Designing a minibinder for a bacterial transcriptional repressor

A surface that mixes oily and charged side chains sets a binder two tasks: covering the hydrophobic patches, and leaving each nearby charge with either water or a suitable partner. The site considered here, on the transcriptional repressor of glutathione detoxification from Gammaproteobacteria, is such a surface. The binder is a 71-residue miniprotein that meets it with two helices.

Target sequence: MARSCNFDRQEKLILAMELFWRKGFAETSIADLVEHLGINRFSLYNSFGDKQSLYRECLRFYLDHFSFGTQEQLLHPQAGLVDILTYLARFVALQREQKYGCFMQNALMEKCLDDDCVQQECQRRFAQLQSTFTQVLTHSQSQGELSLSVQPEALAAFLVLQLQGIRVLGKAKEYTLLDNAFGVLSEYLKRLALTPLNPVDGE

Starting binder: SRVEELRRRMDRAEERLDELNEEFLRKLREIARNGGSDEEKKREVAEYHRMVNEAARDYVEAAEELKRELQ

Modelled complex:
């Protein structure tokens, strides 16, 4: 009895995130949230504040639990250019199952100009992505796999840009266009390699 | 045939990807409702990402093999 509100809070946050992910911020009313979460309006406000505060918390939850782990293999100390190619191929495949797109990209497109906190969270995530790619590319150079003439931070920024385009095409269900564009990206990266790269071979 | 086998592998990998997101959200909600620890959530998150990466890998490997078979 005395602890009932604490164990419900995270469940309700996840339910809210699901609704915002599907409908977006603007199209999700307080009435929609009350109905979907199964709590009254006063409980919603007492637990999460206003709709904007709830949305920000949903974005942070998404970033903590969904986004970070997809690049875990790139954090391995021995990751190199072939691991980036593998990651990108898998990232493209994942777009085929994306029902609602990427929550962070959706938040960026809808709320970045209206909410400095959303903007800052997105900027932090982009910096993390660029840093991860930069580390992997720099390691590849140290192993003689990638030319020293390549600027790792610049190529990493290019890859962050490509991830955003891949998500947009995936959300639009433009799979043929996406496959063609990824083919170009893949060939470009393979041409930068100083050693043979076999895509996803398990030999 | 080999082509039919590769297409079936791709279809199964897509089905797994479709199922994993909703199963993960359901499991996270259950952990939250039962007052589960941060460690329990972290383990479930790690397991989800492992399964997603495995299914995506299965899809990509089959798709690349199919391309070679049709050439």
């Amino acid at each position: 009895m005395a602890r009932s509100c604490n164990f419900d809070r995270q469940e309700k946050l996840i339910l809210a995130m699901e609704l915002f992910w599907r409908k977006g911020f603007a199209e999700t009313s307080i009435a929609d949230l009350v109905e979907h979460l199964g709590i009254n309006r006063f409980s919603l406000y007492n637990s999460f504040g206003d709709k904007q505060s709830l949305y920000r918390e949903c974005l942070r939850f998404y970033l903590d639990h969904f986004s970070f782990g997809t690049q875990e293999q790139l954090l391995h100390p021995q990751a190199g250019l072939v691991d980036i190619l593998t990651y990108l191929a898998r990232f493209v495949a994942l777009q085929r199952e994306q029902k609602y797109g990427c929550f962070m990209q959706n938040a960026l497109m809808e709320k970045c100009l209206d909410d400095d906190c959303v903007q800052q969270e997105c900027q932090r995530r982009f910096a993390q992505l660029q840093s991860t790619f930069t580390q992997v590319l720099t390691h590849s150079q140290s192993q003689g796999e990638l030319s020293l003439s390549v600027q790792p931070e610049a190529l990493a920024a290019f890859l962050v840009l490509q991830l955003q385009g891949i998500r947009v095409l995936g959300k639009a269900k433009e799979y043929t266009l996406l496959d063609n564009a990824f083919g170009v990206l893949s060939e470009y990266l393979k041409r930068l390699a100083l050693t043979p790269l076999n895509p996803v071979d398990g030999e | 045939s080999r082509v039919e086998e590769l297409r079936r592998r791709m279809d199964r990998a897509e089905e797994r990807l479709d199922e994993l997101n909703e199963e993960f959200l359901r499991k996270l909600r259950e952990i939250a409702r039962n007052g589960g620890s941060d460690e329990e959530k972290k383990r479930e998150v790690a397991e989800y990402h492992r399964m997603v990466n495995e299914a995506a890998r299965d899809y990509v490997e089959a798709a690349e093999e199919l391309k070679r078979e049709l050439q």

The structures and binding outcomes described here are computational predictions, not measurements. Each mutant is made from, and compared with, the best design so far, called the parent sequence.

Mutant 1. D18E, R29E and H49K are made together. The binder's Asp18 lies near the like-charged target Glu97, while its Arg29 rests on target Glu11, Ile14 and Leu15 and forms a salt bridge with target Glu18. On the second helix, His49 touches target Phe66 and Gly69 and hydrogen-bonds to the backbone of His65. The calculation disfavors the mutant and finds no reliable bound arrangement. Glu29 may be repelled by the target's glutamates, though no single replacement can be blamed.

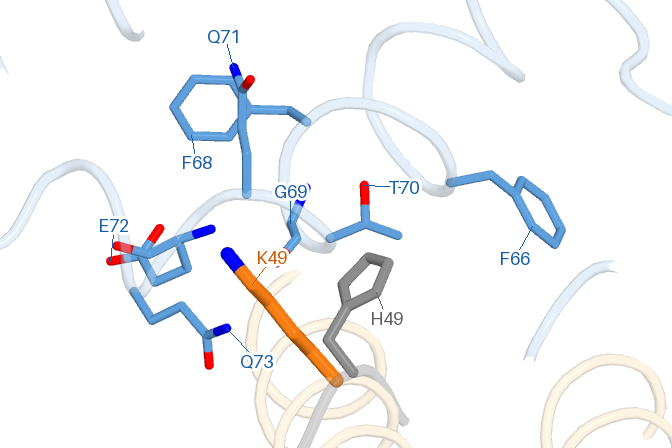
H49K overlaid on the parent's pose near target Phe66, Gly69 and Glu72, with the old side chain gray, the new one orange and target residues blue. Throughout, dashed lines are the polar contacts of just the one model drawn; only those that persist from model to model count as bonds in the text.

Mutant 2. R29P changes the same arginine, while E61D shortens a second-helix residue with no lasting target contact. This pair is disfavored, and the binder cannot be placed with confidence. Proline lacks the backbone hydrogen that a helix uses for bonding, which makes it the likelier cause.

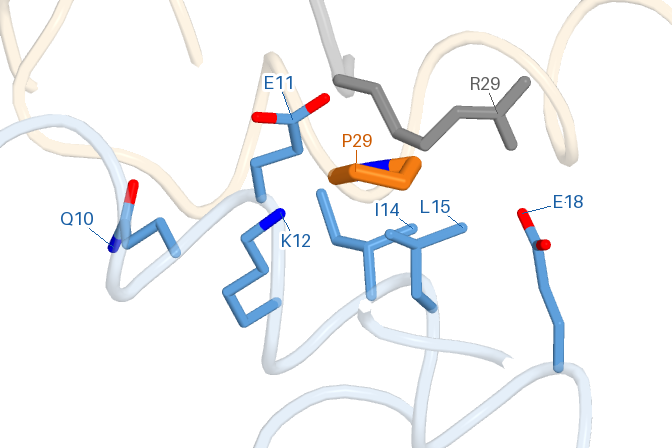
R29P overlaid on the parent's pose, beside target Glu11, Ile14, Leu15 and Glu18.

Mutant 3. V52K puts lysine in place of a second-helix valine that sits against target Leu94. The calculation strongly favors it, and it becomes the parent sequence. Lys52 only grazes target Thr70 and Leu94, and binder Lys41 stops resting on target Gln10. These contacts do not explain so large a gain.

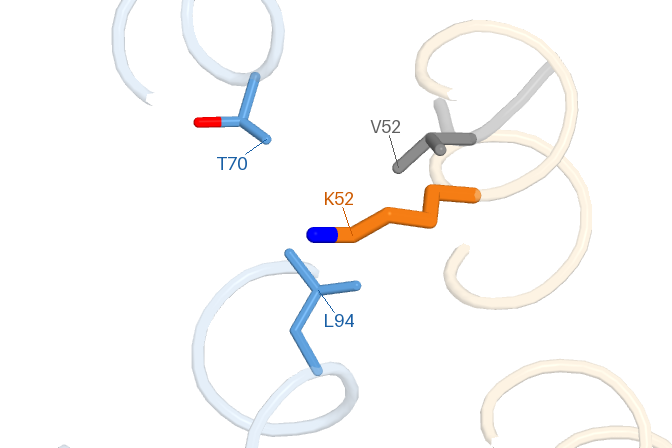
V52K with target Thr70 and Leu94.

Mutant 4. N21Y, F24L and L28F alter the first helix, where Asn21 brushes target Glu97, Phe24 meets target Phe66 and Leu28 meets target Ile14. The set is strongly disfavored. Tyr21 reaches target Trp21 and Phe66, the other two positions keep their partners, and binder Val60 loses target Arg90. The new rings may crowd the interface, but their effects cannot be separated from the loss of Phe24.

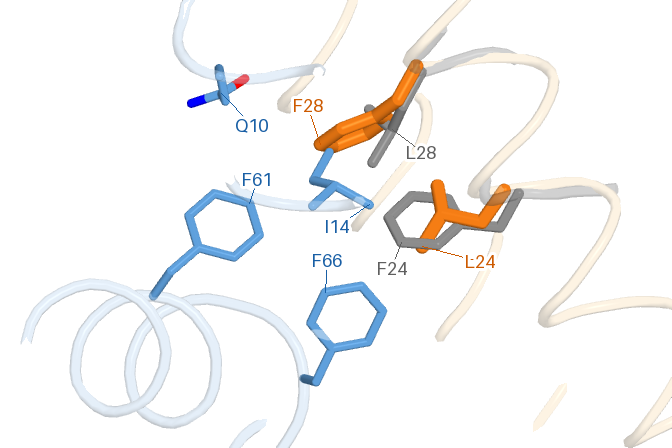
L28F and F24L near target Ile14, Phe61 and Phe66, with the old binder overlaid on the new pose.

Mutant 5. L28F is now paired with A32R. In the parent sequence, Leu28 touches target Ile14 and Ala32 lies against target Glu11. The calculation strongly disfavors the pair, giving no dependable pose. Both replacements add bulk where room may be short. L28F is shared with the previous mutant, which casts suspicion on it without isolating it.

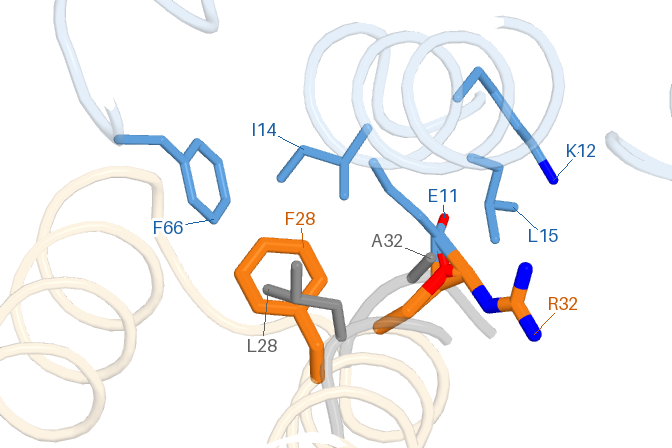
A32R and L28F with target Glu11, Ile14, Leu15 and Phe66.

Mutant 6. L17V and D18E change neighbors on the first helix. Leu17 contacts target Leu94, while Asp18 sits near target Glu97 and hydrogen-bonds to the backbone of Gln98. The calculation is indifferent, so the parent sequence stays. Val17 touches target Leu94 and Glu97. The new glutamate keeps the like-charge pairing and loses the hydrogen bond, but binder Asn21 gains one to the Glu97 backbone and binder Lys41 returns to target Gln10. These small changes may cancel.

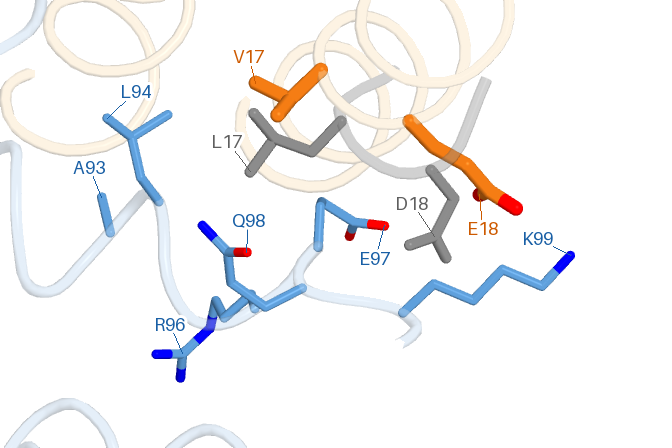
D18E and L17V with target Leu94, Glu97 and Gln98.

Mutant 7. L25F enlarges a first-helix leucine that leans on target Glu18. The replacement is disfavored. The ring reaches target Met17, Trp21 and Phe66, and binder Lys52 gains a salt bridge to target Glu97, while binder Val60 loses target Arg90. Such distant changes suggest that fitting the ring shifts the whole binder, at a cost the new contacts do not repay.

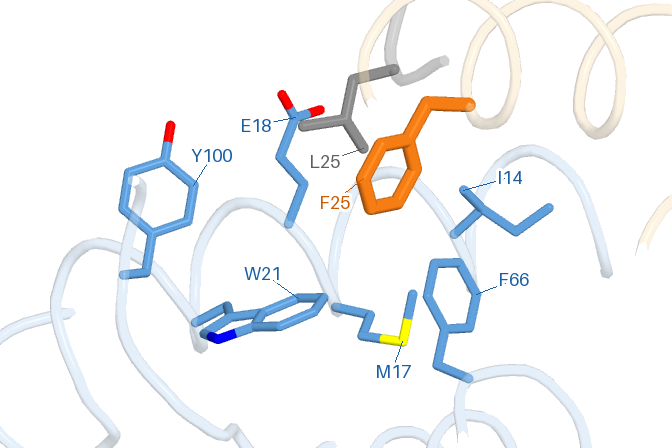
L25F with target Met17, Glu18, Trp21 and Phe66.

Mutant 8. N53A and A56K lie on the second helix. Asn53 lightly touches target Gly69, Thr70 and Arg90, and Ala56 nestles against target Arg90 and Leu94. This mutant is strongly disfavored, with no trustworthy placement. A lysine probably fits poorly in the alanine's space and brings positive charge toward Arg90, although losing Asn53 could also matter.

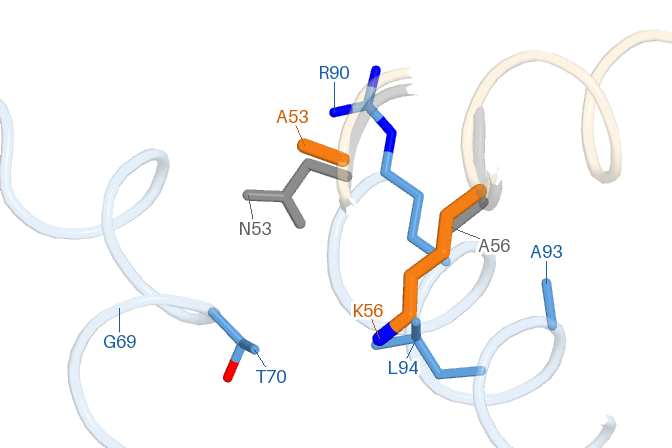
A56K and N53A overlaid on the parent's pose, near target Thr70, Arg90 and Leu94.

Mutant 9. Y59P replaces a second-helix tyrosine that lies across target Ala93 and Arg96 and hydrogen-bonds to the latter. The calculation strongly disfavors it, and no convincing complex emerges. Proline likely distorts the helix as well as removing those contacts.

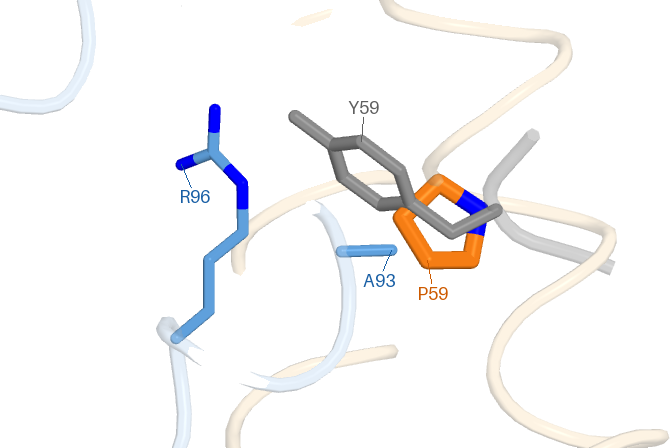
Y59P with target Ala93 and Arg96.

Mutant 10. R57D reverses the charge of a second-helix arginine pressed against target Arg90. It is favored by the calculation and joins the parent sequence. Asp57 forms a salt bridge with Arg90, so turning repulsion into attraction is the likely reason. Binder Lys52 also pairs with target Glu97, and binder Asn53 engages target Gln73 and Arg90, though binder Val60 slips off that arginine.

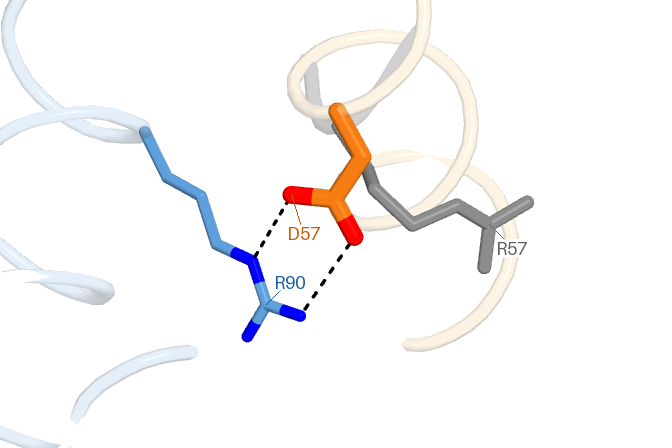
R57D with target Arg90.

Mutant 11. Y59I and V60I come together. Binder Tyr59 contacts target Ala93 and Arg96, hydrogen bond included, and binder Val60 touches target Ala89. The calculation favors the pair, and both are carried forward. Ile59 keeps both partners without the hydrogen bond, Ile60 spans target Ala89, Arg90 and Ala93, and binder Glu14 gains a salt bridge to Arg96. Fuller coverage of this target helix may account for the gain.

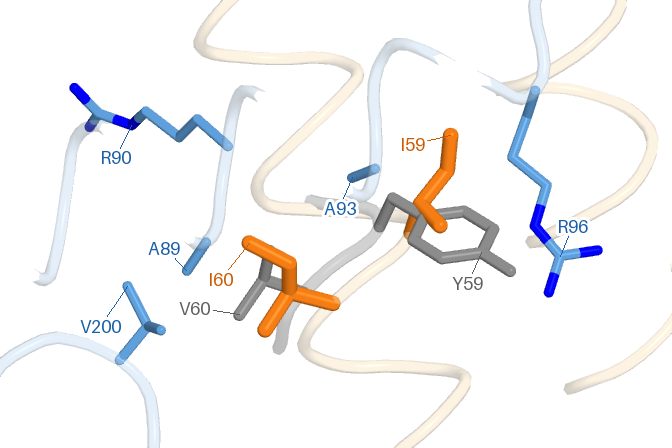
V60I and Y59I with target Ala89, Arg90, Ala93 and Arg96.

Mutant 12. E14V, L17M and I59Y change three binder residues around target Arg96. Glu14 forms a salt bridge with it, Leu17 also touches target Leu94 and Glu97, and Ile59 also touches target Ala93. The combination is favored and becomes the parent sequence. Val14 rests on Arg96, the new methionine on Leu94, and the restored Tyr59 hydrogen-bonds to Arg96 again. Nonpolar contact plus a hydrogen bond may suit this arginine, but the credit belongs to the three jointly.

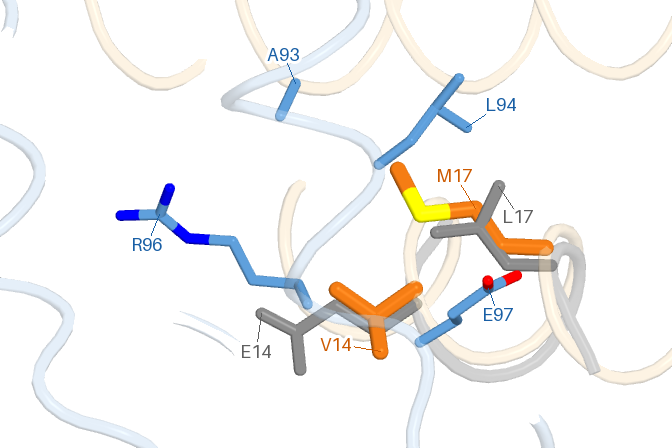
L17M and E14V with target Leu94, Arg96 and Glu97.

Mutant 13. N21T replaces a first-helix asparagine that hydrogen-bonds to target Glu97 and touches Tyr100. The result is about level, and the replacement is not kept. Thr21 contacts target Trp21 and Tyr100, perhaps trading the hydrogen bond for packing of similar worth.

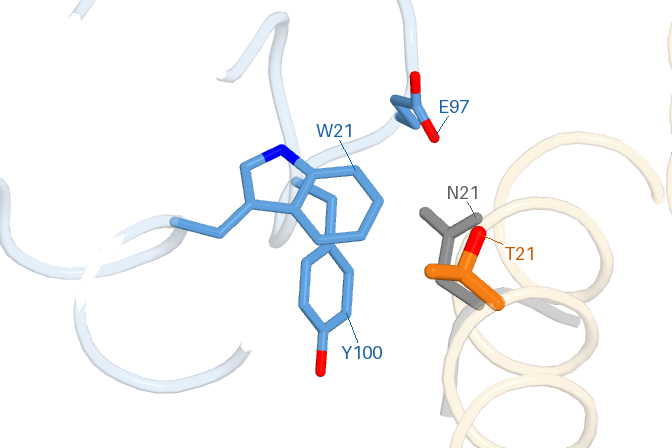
N21T with target Trp21, Glu97 and Tyr100.

Mutant 14. D18K reverses the charge of binder Asp18, which now lies along target Glu97, Gln98 and Lys99 and hydrogen-bonds to the backbone of the last two. It is neither favored nor disfavored, and Asp18 stays. Lys18 touches only Glu97, while binder Leu25 and Tyr48 lose target Trp21 and Phe66, respectively. Relief from repulsion may be offset by the lost contacts.

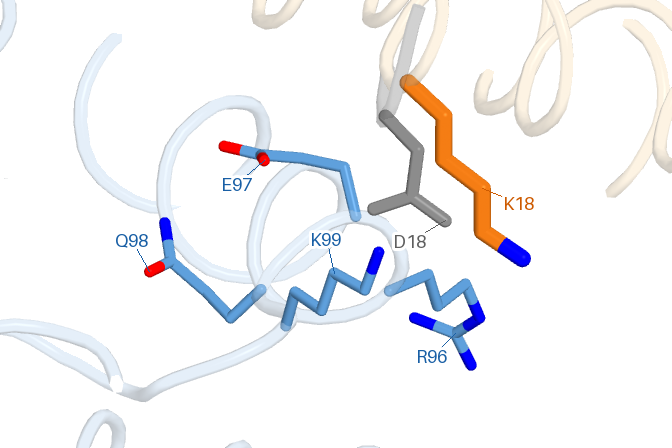
D18K with target Glu97, Gln98 and Lys99.

Mutant 15. Y48F removes the hydroxyl from a second-helix tyrosine that meets target Phe66. The calculation sees little difference, leaving the parent sequence in place. Phe48 has no persistent target contact and binder Leu25 loses target Trp21, suggesting that neither contact contributes much.

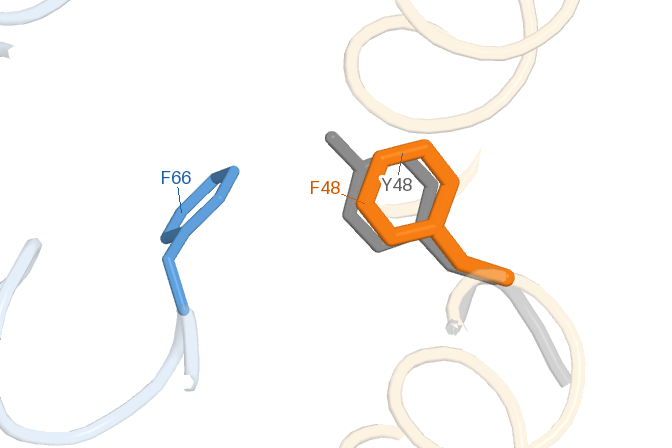
Y48F with target Phe66.

Mutant 16. R29V replaces the binder arginine that covers target Ile14 and Leu15 and pairs with target Glu18. The outcome is essentially unchanged, so Arg29 remains. Val29 touches target Glu11, Ile14 and Leu15. The salt bridge seems dispensable when this nonpolar contact is preserved.

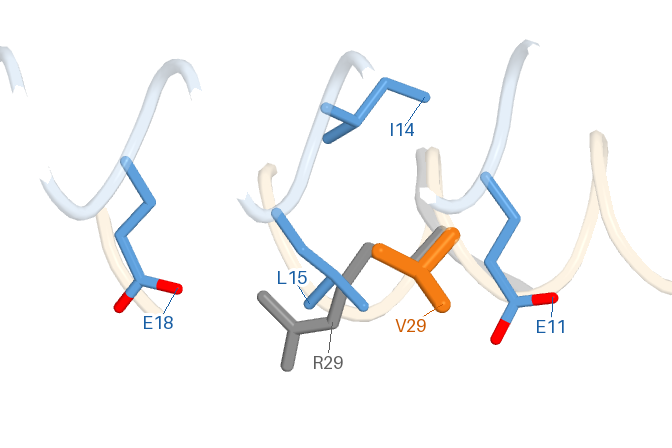
R29V with target Glu11, Ile14, Leu15 and Glu18.

Mutant 17. I60M puts a more flexible chain where binder Ile60 spans target Ala89, Arg90 and Ala93. The calculation has no clear preference, and isoleucine is retained. Met60 covers the same residues, and binder Phe24 gains target His65. Either hydrophobic side chain appears to fill the space.

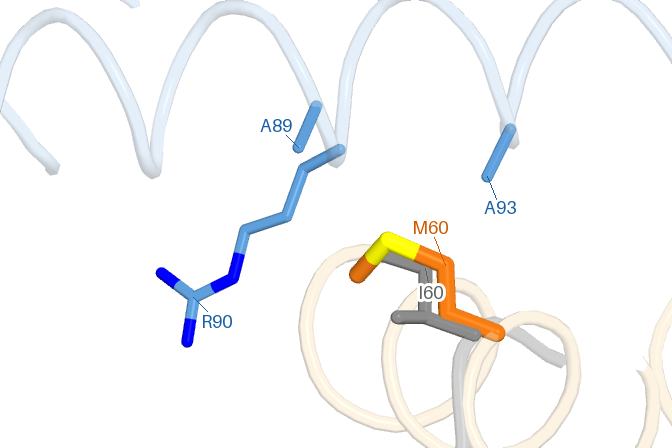
I60M with target Ala89, Arg90 and Ala93.

Mutant 18. H49S shrinks binder His49, which at this stage rests only on target Gly69. The effect is about neutral, and the parent sequence stands. Ser49 just skims target Gly69 and Glu72, so the ring probably adds little here.

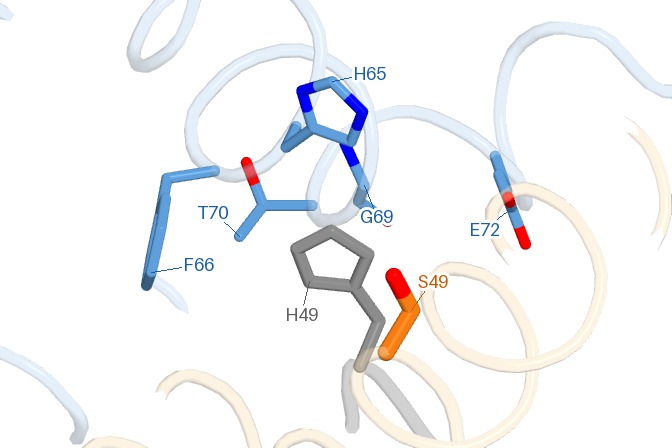
H49S with target His65, Gly69 and Glu72.

The best design overall is mutant 12, which differs from the start by E14V, L17M, V52K, R57D and V60I. The calculation strongly favors it over the starting binder and models its interface with confidence.

Final binder: SRVEELRRRMDRAVERMDELNEEFLRKLREIARNGGSDEEKKREVAEYHRMKNEAADDYIEAAEELKRELQ

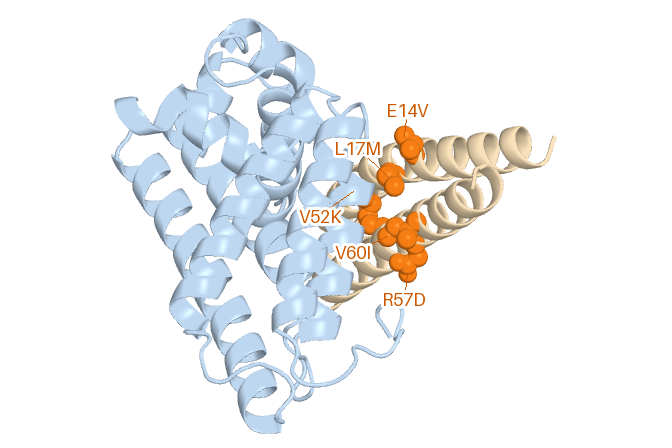
The final complex, with the target pale blue, the binder pale orange and side chains that differ from the start as orange spheres.

On the binder's second helix, the predictions favor complementary charges around a close nonpolar fit. Lys52 and Asp57, each favored as a single replacement, face target Glu97 and Arg90 in the final model. Between them, small Ala56 fits against target Arg90 and Leu94. Isoleucine or methionine at binder position 60 covers target Ala89 and Ala93, and binder Tyr59 hydrogen-bonds to target Arg96.

On the first helix, the preferred design presents a hydrophobic stripe: Val14 on target Arg96, Met17 on target Leu94, Phe24 on target Phe66, and leucines at 25 and 28. Position 29 can cover target Ile14 and Leu15 with either arginine or valine, and binder positions 18, 21, 48 and 49 also tolerate some change.

The predictions argue against proline within the helices, arginine at binder position 57 and phenylalanine at 25. With less certainty, because these replacements come in groups, they also discourage an acid at 29 and added bulk at 21, 28, 32 and 56.